The target was a bacterial nuclear transport factor 2 family protein.

Target sequence: MTQAEGTQPLDELIEAVHWYFDALYEGDAELFAKVMHPRVRLFSATDEPMVELDLPTYMDIVRNRPSPASRNDPRHDRVLSIEVATPTTAHVRVQDAVLPKMFTDDLTFLRVDGQWKIVSKVWHYVLAEPGAPKV

Starting nanobody, numbered sequentially along the chain: EVQLVESGGGLVQAGGSLRLSCAASGFTVSEYIMTWYRQAPGKEREWVAAIFVGGSTVYADSVKGRFTISRDNSKNTVYLQMNSLKPEDTAVYYCNVYLRTRSRRYERYWGQGTQVTVSS

Folding the sequences together gives this model.
């Protein structure tokens, strides 16, 4: 059987990535819940000890910090690459910011019930300015 | 003000080539995903090619090996080189960006399109 010709799945993935950017910038926990799978895991080894979060914990962090939008931060959203290797899996590398932290995020997506959802977010950050406090 | 202006379309014989241009203003093309779409009469719009910020590209299966997307950041312009054209490639071609201007949320912005007609 031929693979489905998939102009729509790429469009939907690109849209989901931009919802992710908007969710991050606005600090919008409800929008995050639309793009993140309920079983998502989030990891980073930039700090010690290594960060590991589930979705409820991440949403609490988002709700309890000033959003980039509330500070009128410039946006640093960039989609570095998208790879769609199979009908149900994709990898997306992006850059974004919650200043002073500048992130490179590796996002793994699954397509479940016709929707692209993030199931893994692994990131590294650098500080935008020398000596800025870690947040 | 955001503007996307496509050009380079025209009438061409099957097997021929065209290069489409998408001149952008109001934003920097190298900072966003830039995508070419096409729409044939009576058909839904379909994506053709995309170029990502890191420079990697993806293509629809129907155009792989024949079309190449590229950008020239000094001219803030994205190109679609179309080779080995077939009558099935006849469509209006659009470029597109996800961008925000007045809204704090990303939205799609489209050019007016350029007609490509491939005769057999």
């Amino acid at each position: 059987m031929t693979q489905a010709e998939g102009t729509q799945p790429l469009d939907e993935l690109i849209e989901a990535v931009h919802w992710y950017f908007d969710a991050l910038y606005e600090g919008d926990a409800e929008l995050f819940a639309k793009v993140m799978h309920p079983r998502v895991r989030l990891f980073s080894a930039t700090d010690e000890p290594m960060v590991e979060l589930d979705l409820p914990t991440y949403m609490d962090i988002v709700r309890n910090r000033p959003s980039p939008a509330s500070r009128n931060d410039p946006r640093h959203d960039r989609v570095l690459s998208i790879e769609v290797a199979t009908p149900t899996t994709a990898h997306v590398r992006v850059q974004d910011a919650v200043l002073p932290k500048m992130f490179t995020d590796d996002l793994t997506f699954l397509r479940v019930d016709g929707q692209w959802k993030i199931v893994s977010k692994v990131w590294h950050y650098v500080l935008a300015e020398p000596g800025a406090p870690k947040v | 003000e955001v503007q996307l202006v496509e050009s380079g379309g025209g009438l061409v014989q099957a097997g021929g080539s065209l290069r489409l241009s998408c001149a952008a203003s109001g934003f920097t093309v190298s900072e966003y995903i830039m995508t070419w779409y096409r729409q044939a009469p009576g058909k839904e719009r379909e994506w053709v090619a995309a170029i990502f910020v890191g420079g990697s590209t993806v293509y629809a299966d129907s155009v792989k090996g024949r079309f190449t997307i590229s950008r020239d950041n000094s001219k803030n312009t994205v190109y679609l080189q179309m080779n080995s054209l077939k009558p099935e490639d006849t469509a209006v071609y659009y470029c597109n960006v996800y961008l925000r201007t007045r809204s704090r949320r990303y939205e799609r912005y489209w050019g007016q399109g350029t007609q490509v007609t491939v005769s057999s």

All structures and outcomes described here were computed predictions, untested by experiment.

## Val58 to Asn

The Val58 to Asn substitution in the binder's CDR2 compromised predicted affinity and was discarded. Both side chains touched target Leu10, but a polar amide probably suited that hydrocarbon surface less well. The binder also lost its Glu31 salt bridge to target Arg78 and its Val53 contact with target Leu80.

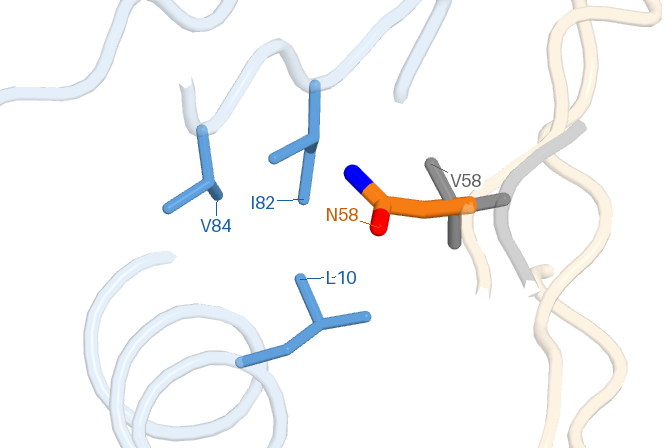
Val58 to Asn, with the old side chain in gray, the new in orange, and target Leu10, Ile82 and Val84 in blue. These views use one predicted model apiece and draw its polar contacts as dashes; the description keeps to bonds found in a majority of the models.

## Tyr98 to Lys

Introduced into CDR3, Tyr98 to Lys was a major setback for predicted binding and was dropped. The tyrosine had rested against Ile14, Glu15 and His18 on a target helix. The mutant could not be placed reliably, suggesting that a flexible, charged chain was a poor replacement for the broad ring.

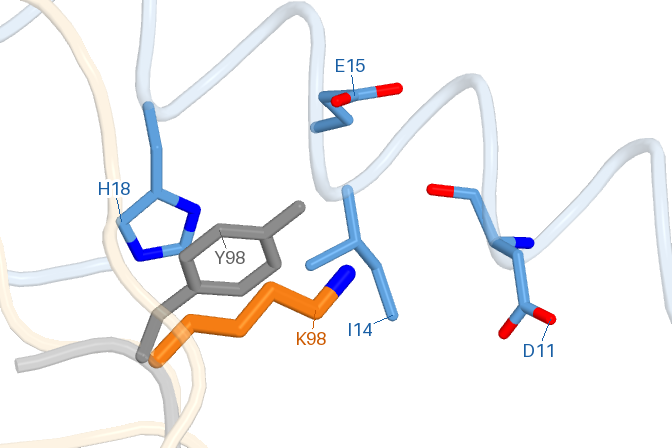
Tyr98 to Lys, overlaid on the parent's pose, with target Asp11, Ile14, Glu15 and His18.

## Arg102 to Gly

Against the parent sequence, the Arg102 to Gly mutant tied on predicted affinity and was not adopted. Neither residue at this CDR3 position touched the target consistently, which may explain why a large, charged side chain was dispensable.

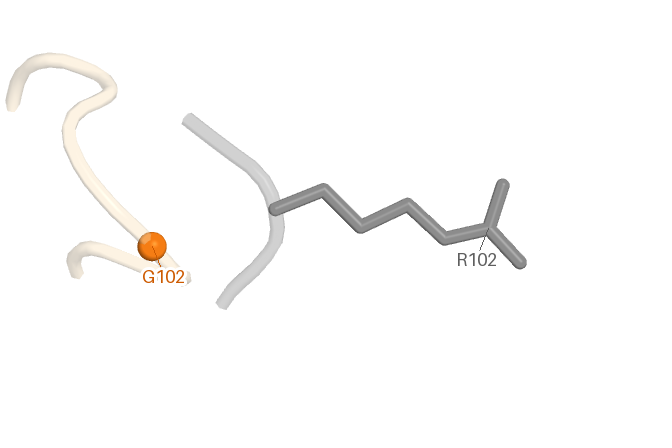
Arg102 to Gly, with the parent overlaid on the mutant's pose and no target residue close enough to draw.

## Tyr106 to His

With Tyr106 to His in CDR3, modelled binding was about the same as for the parent sequence, which was retained. Tyrosine had lain against target His18, Phe21, Arg75 and Asp77, hydrogen bonding to Asp77 and, through its backbone, to target Asp22. Histidine gave up the Arg75 contact and the Asp77 hydrogen bond, but still touched His18, Phe21 and Asp77 and hydrogen bonded to Asp22. A smaller polar ring apparently sufficed.

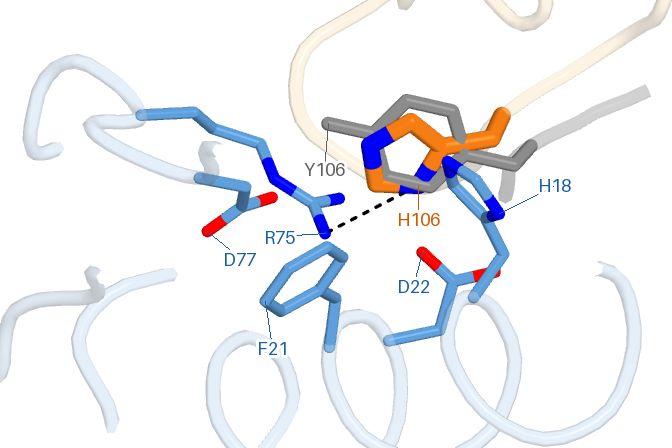
Tyr106 to His, with target His18, Phe21, Asp22, Arg75 and Asp77.

## Ile33 to Val

The Ile33 to Val substitution in CDR1 boosted predicted affinity, and this mutant became the parent sequence. Isoleucine had touched both helical Ile14 and strand residue Val79 of the target, whereas valine in this model touched only Val79. The shorter branched side chain may have fitted more comfortably, although the contacts alone did not explain the gain.

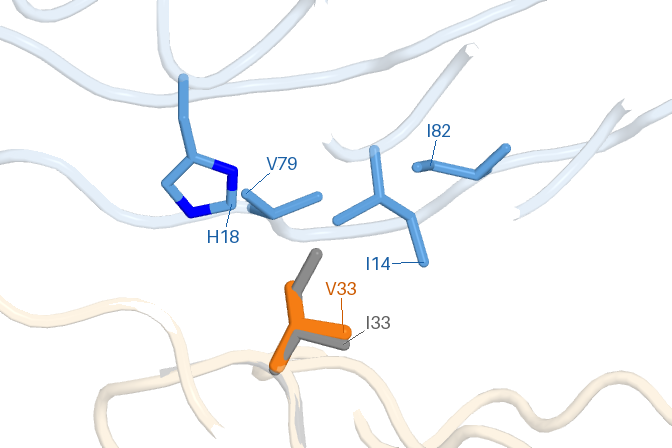
Ile33 to Val, with target Ile14, His18, Val79 and Ile82.

## Thr101 to Pro

In CDR3, Thr101 to Pro was an improvement for predicted binding and was carried forward. Neither residue made lasting contact with the target, but nearby binder Arg104 gained a contact with target Ala69 and lost its salt bridge to target Glu26. Proline restricts the backbone, so it may have acted by favoring a suitable loop shape.

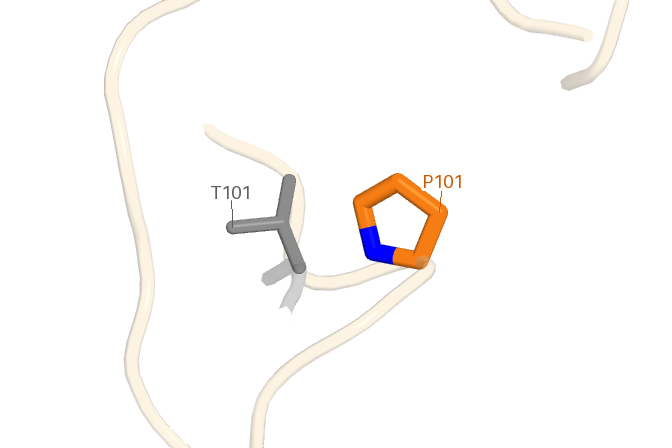
Thr101 to Pro, with no target residue close enough to draw.

## Ser103 to Gly

The Ser103 to Gly mutant matched the parent sequence in computed affinity and was set aside. This CDR3 position did not engage the target steadily in either form. Binder Phe52 gained a contact with target Val79, while binder Arg104 lost a hydrogen bond to the backbone of target Ala69, with no evident net effect.

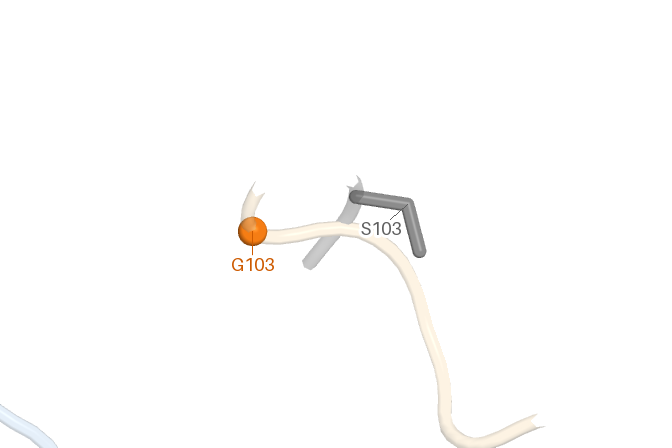
Ser103 to Gly, with no target residue near enough to show.

## Val53 to Ile

With Val53 to Ile in CDR2, predicted binding was weaker than for the parent sequence, so valine stayed. It had fitted against Arg78, Val79 and Leu80 of a target strand, forming a backbone-to-backbone hydrogen bond with Val79. Isoleucine kept that bond and the Arg78 and Val79 contacts but lost Leu80, and binder Glu31 lost its salt bridge to Arg78. The extra bulk probably disturbed a close fit along the strand.

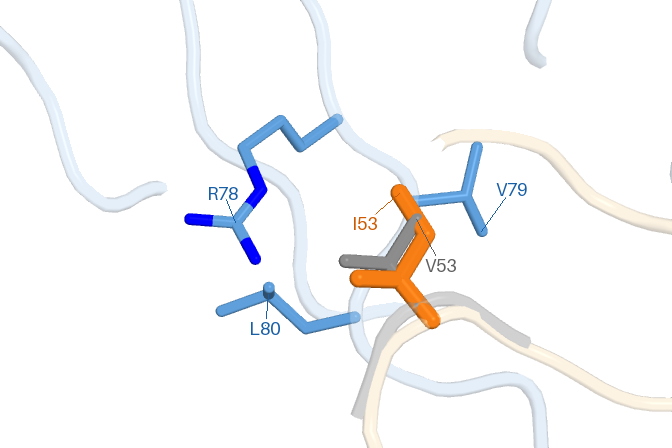
Val53 to Ile, with target Arg78, Val79 and Leu80.

## Phe52 to Leu

The Phe52 to Leu substitution in CDR2 lowered predicted affinity and was not kept. Leucine still reached target Ser81 and Ile82, as phenylalanine had. However, the binder lost the backbone hydrogen bond from Gly54 to target Leu80 and the salt bridge from Glu31 to target Arg78. The flat ring may have helped align the loop with the strand.

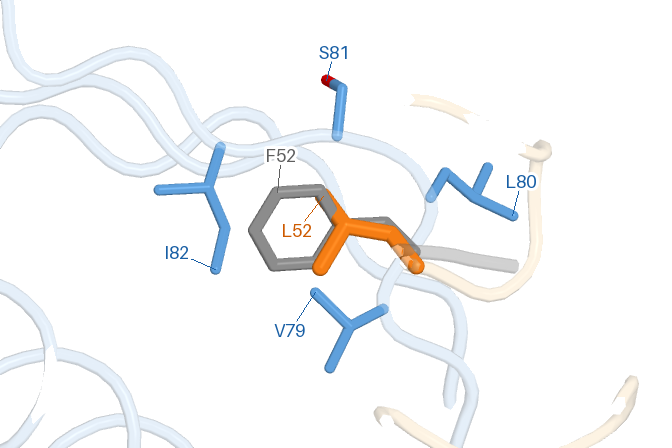
Phe52 to Leu, with target Val79, Leu80, Ser81 and Ile82.

## Tyr59 to Gly

Introduced into CDR2, Tyr59 to Gly was a neutral change for predicted binding and left the parent sequence in place. Neither residue had a persistent partner on the target, so removing the ring presumably cost the interface little.

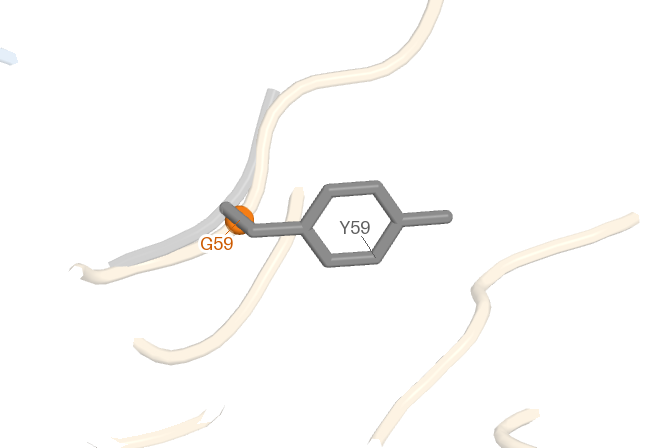
Tyr59 to Gly, with no target residue close enough to draw.

## Gly54 to Asp

Against the parent sequence, the Gly54 to Asp mutant won on predicted affinity and took its place. Aspartate preserved this CDR2 position's backbone hydrogen bond with target Leu80 and also nestled against that residue. No salt bridge appeared, so the benefit plausibly came from added contact surface or a less flexible backbone.

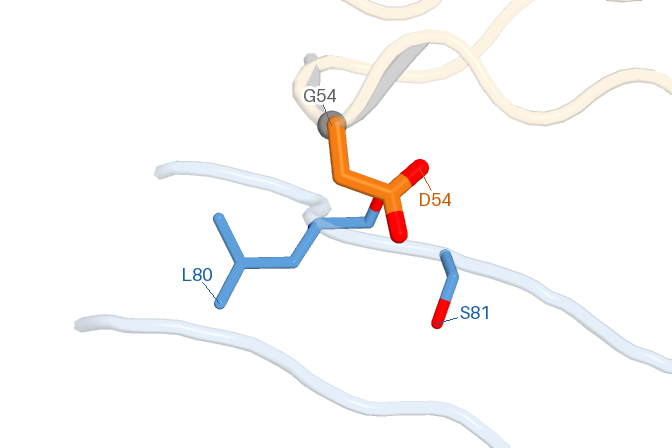
Gly54 to Asp, with target Leu80 and Ser81.

## Tyr106 to Arg

With Tyr106 to Arg in CDR3, predicted binding was far weaker than for the parent sequence, and the substitution was rejected. Tyrosine had occupied the site formed by target His18, Phe21, Asp22, Arg75 and Asp77, but the mutant yielded no dependable model of the complex. Given the tolerance for histidine, the site seemed to prefer a ring. Despite the neighboring aspartates, a long cation may also have been repelled by Arg75.

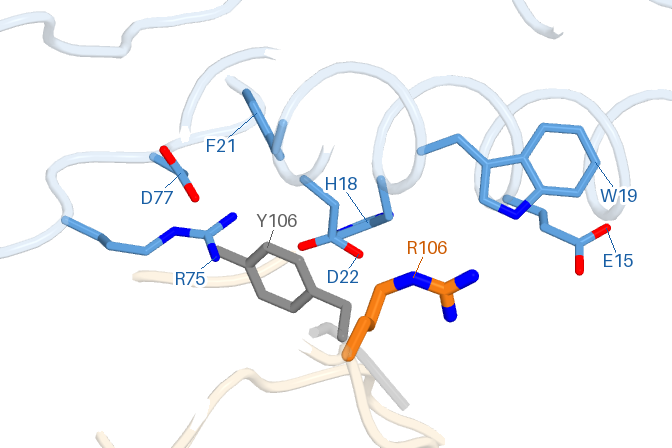
Tyr106 to Arg, overlaid on the parent's pose, with target Glu15, His18, Trp19, Phe21, Asp22, Arg75 and Asp77.

## Val58 to Ile

The Val58 to Ile substitution in CDR2 left predicted affinity about unchanged and was not carried forward. The side chain exchanged target Leu10 for target Val84, and binder framework residue Trp47 gained a contact with target Gln8. Together with the asparagine result, this suggested that nonpolar character mattered more here than exact size.

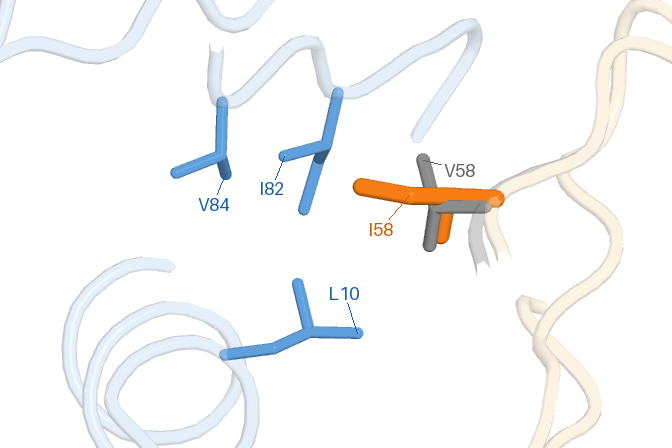
Val58 to Ile, with target Leu10, Ile82 and Val84.

## Tyr98 to Leu

In CDR3, Tyr98 to Leu was a setback for modelled binding, and tyrosine was retained. Leucine touched target His18 but no longer reached Ile14 or Glu15. Binder Arg108 lost its salt bridge to target Asp11, and binder Arg105 lost its contact and salt bridge with target Glu26, which binder Arg104 now touched. Hydrophobicity alone apparently could not replace the ring's reach.

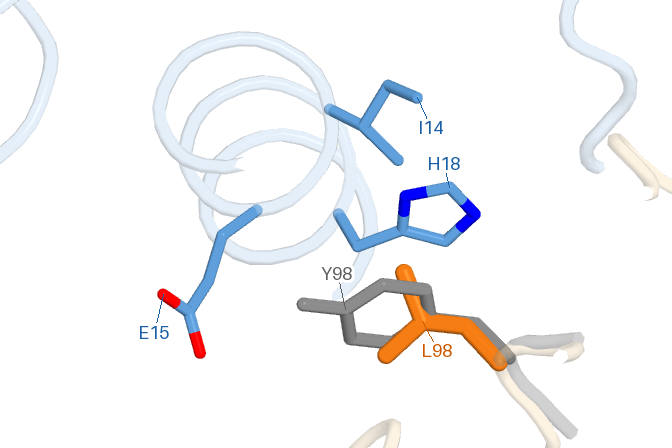
Tyr98 to Leu, with target Ile14, Glu15 and His18.

## Tyr98 to Thr

The Tyr98 to Thr mutant lost heavily to the parent sequence on predicted affinity and was discarded. Where tyrosine had spanned target Ile14, Glu15 and His18, threonine gave no trustworthy binding arrangement. As with lysine and leucine, the likely deficit was a broad aromatic surface, for which a small side chain bearing a hydroxyl could not compensate.

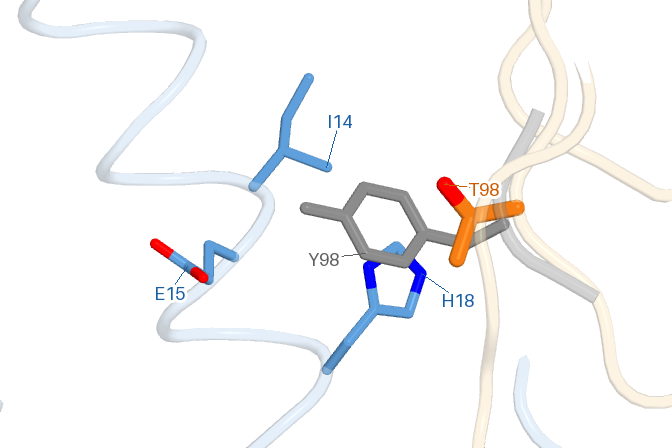
Tyr98 to Thr, with target Ile14, Glu15 and His18.

## The resulting design

The best design combined Ile33 to Val, Thr101 to Pro and Gly54 to Asp. Its predicted binding was far better than that of the starting nanobody, and its interface was modelled with confidence.

Final sequence: EVQLVESGGGLVQAGGSLRLSCAASGFTVSEYVMTWYRQAPGKEREWVAAIFVDGSTVYADSVKGRFTISRDNSKNTVYLQMNSLKPEDTAVYYCNVYLRPRSRRYERYWGQGTQVTVSS

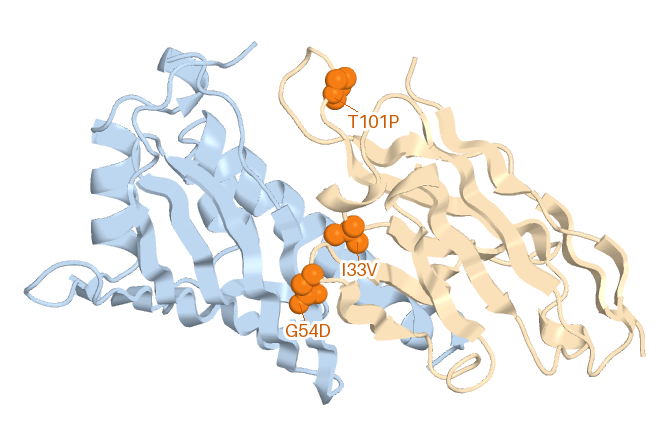
The whole final complex, with the target in pale blue, the binder in pale orange and the substituted side chains as orange spheres.

Along the target's helical face, the predictions favored aromatic rings in CDR3: tyrosine at binder position 98, and tyrosine or histidine at 106. Around these, binder Tyr37 and Arg108 engaged target Asp11, and binder Arg105 formed salt bridges with target Glu26 and Asp28, although these binder residues were never varied.

Along the target strand from Arg78 to Ile82, the predictions favored phenylalanine at binder position 52, valine at 53 and aspartate over glycine at 54, with the backbone hydrogen bonds intact. They also favored valine at 33, which touched both target Ile14 and Val79 in the final model, and a branched nonpolar residue at 58. Away from direct contact, proline was preferred at 101, while 59, 102 and 103 each tolerated glycine.

The changes to avoid, by these predictions, were replacing the rings at 52, 98 or 106 with nonaromatic side chains, enlarging 53 and making 58 polar. Loss of the salt bridge between binder Glu31 and target Arg78 repeatedly accompanied weaker predicted binding, making it a contact worth preserving, though its own contribution was never isolated.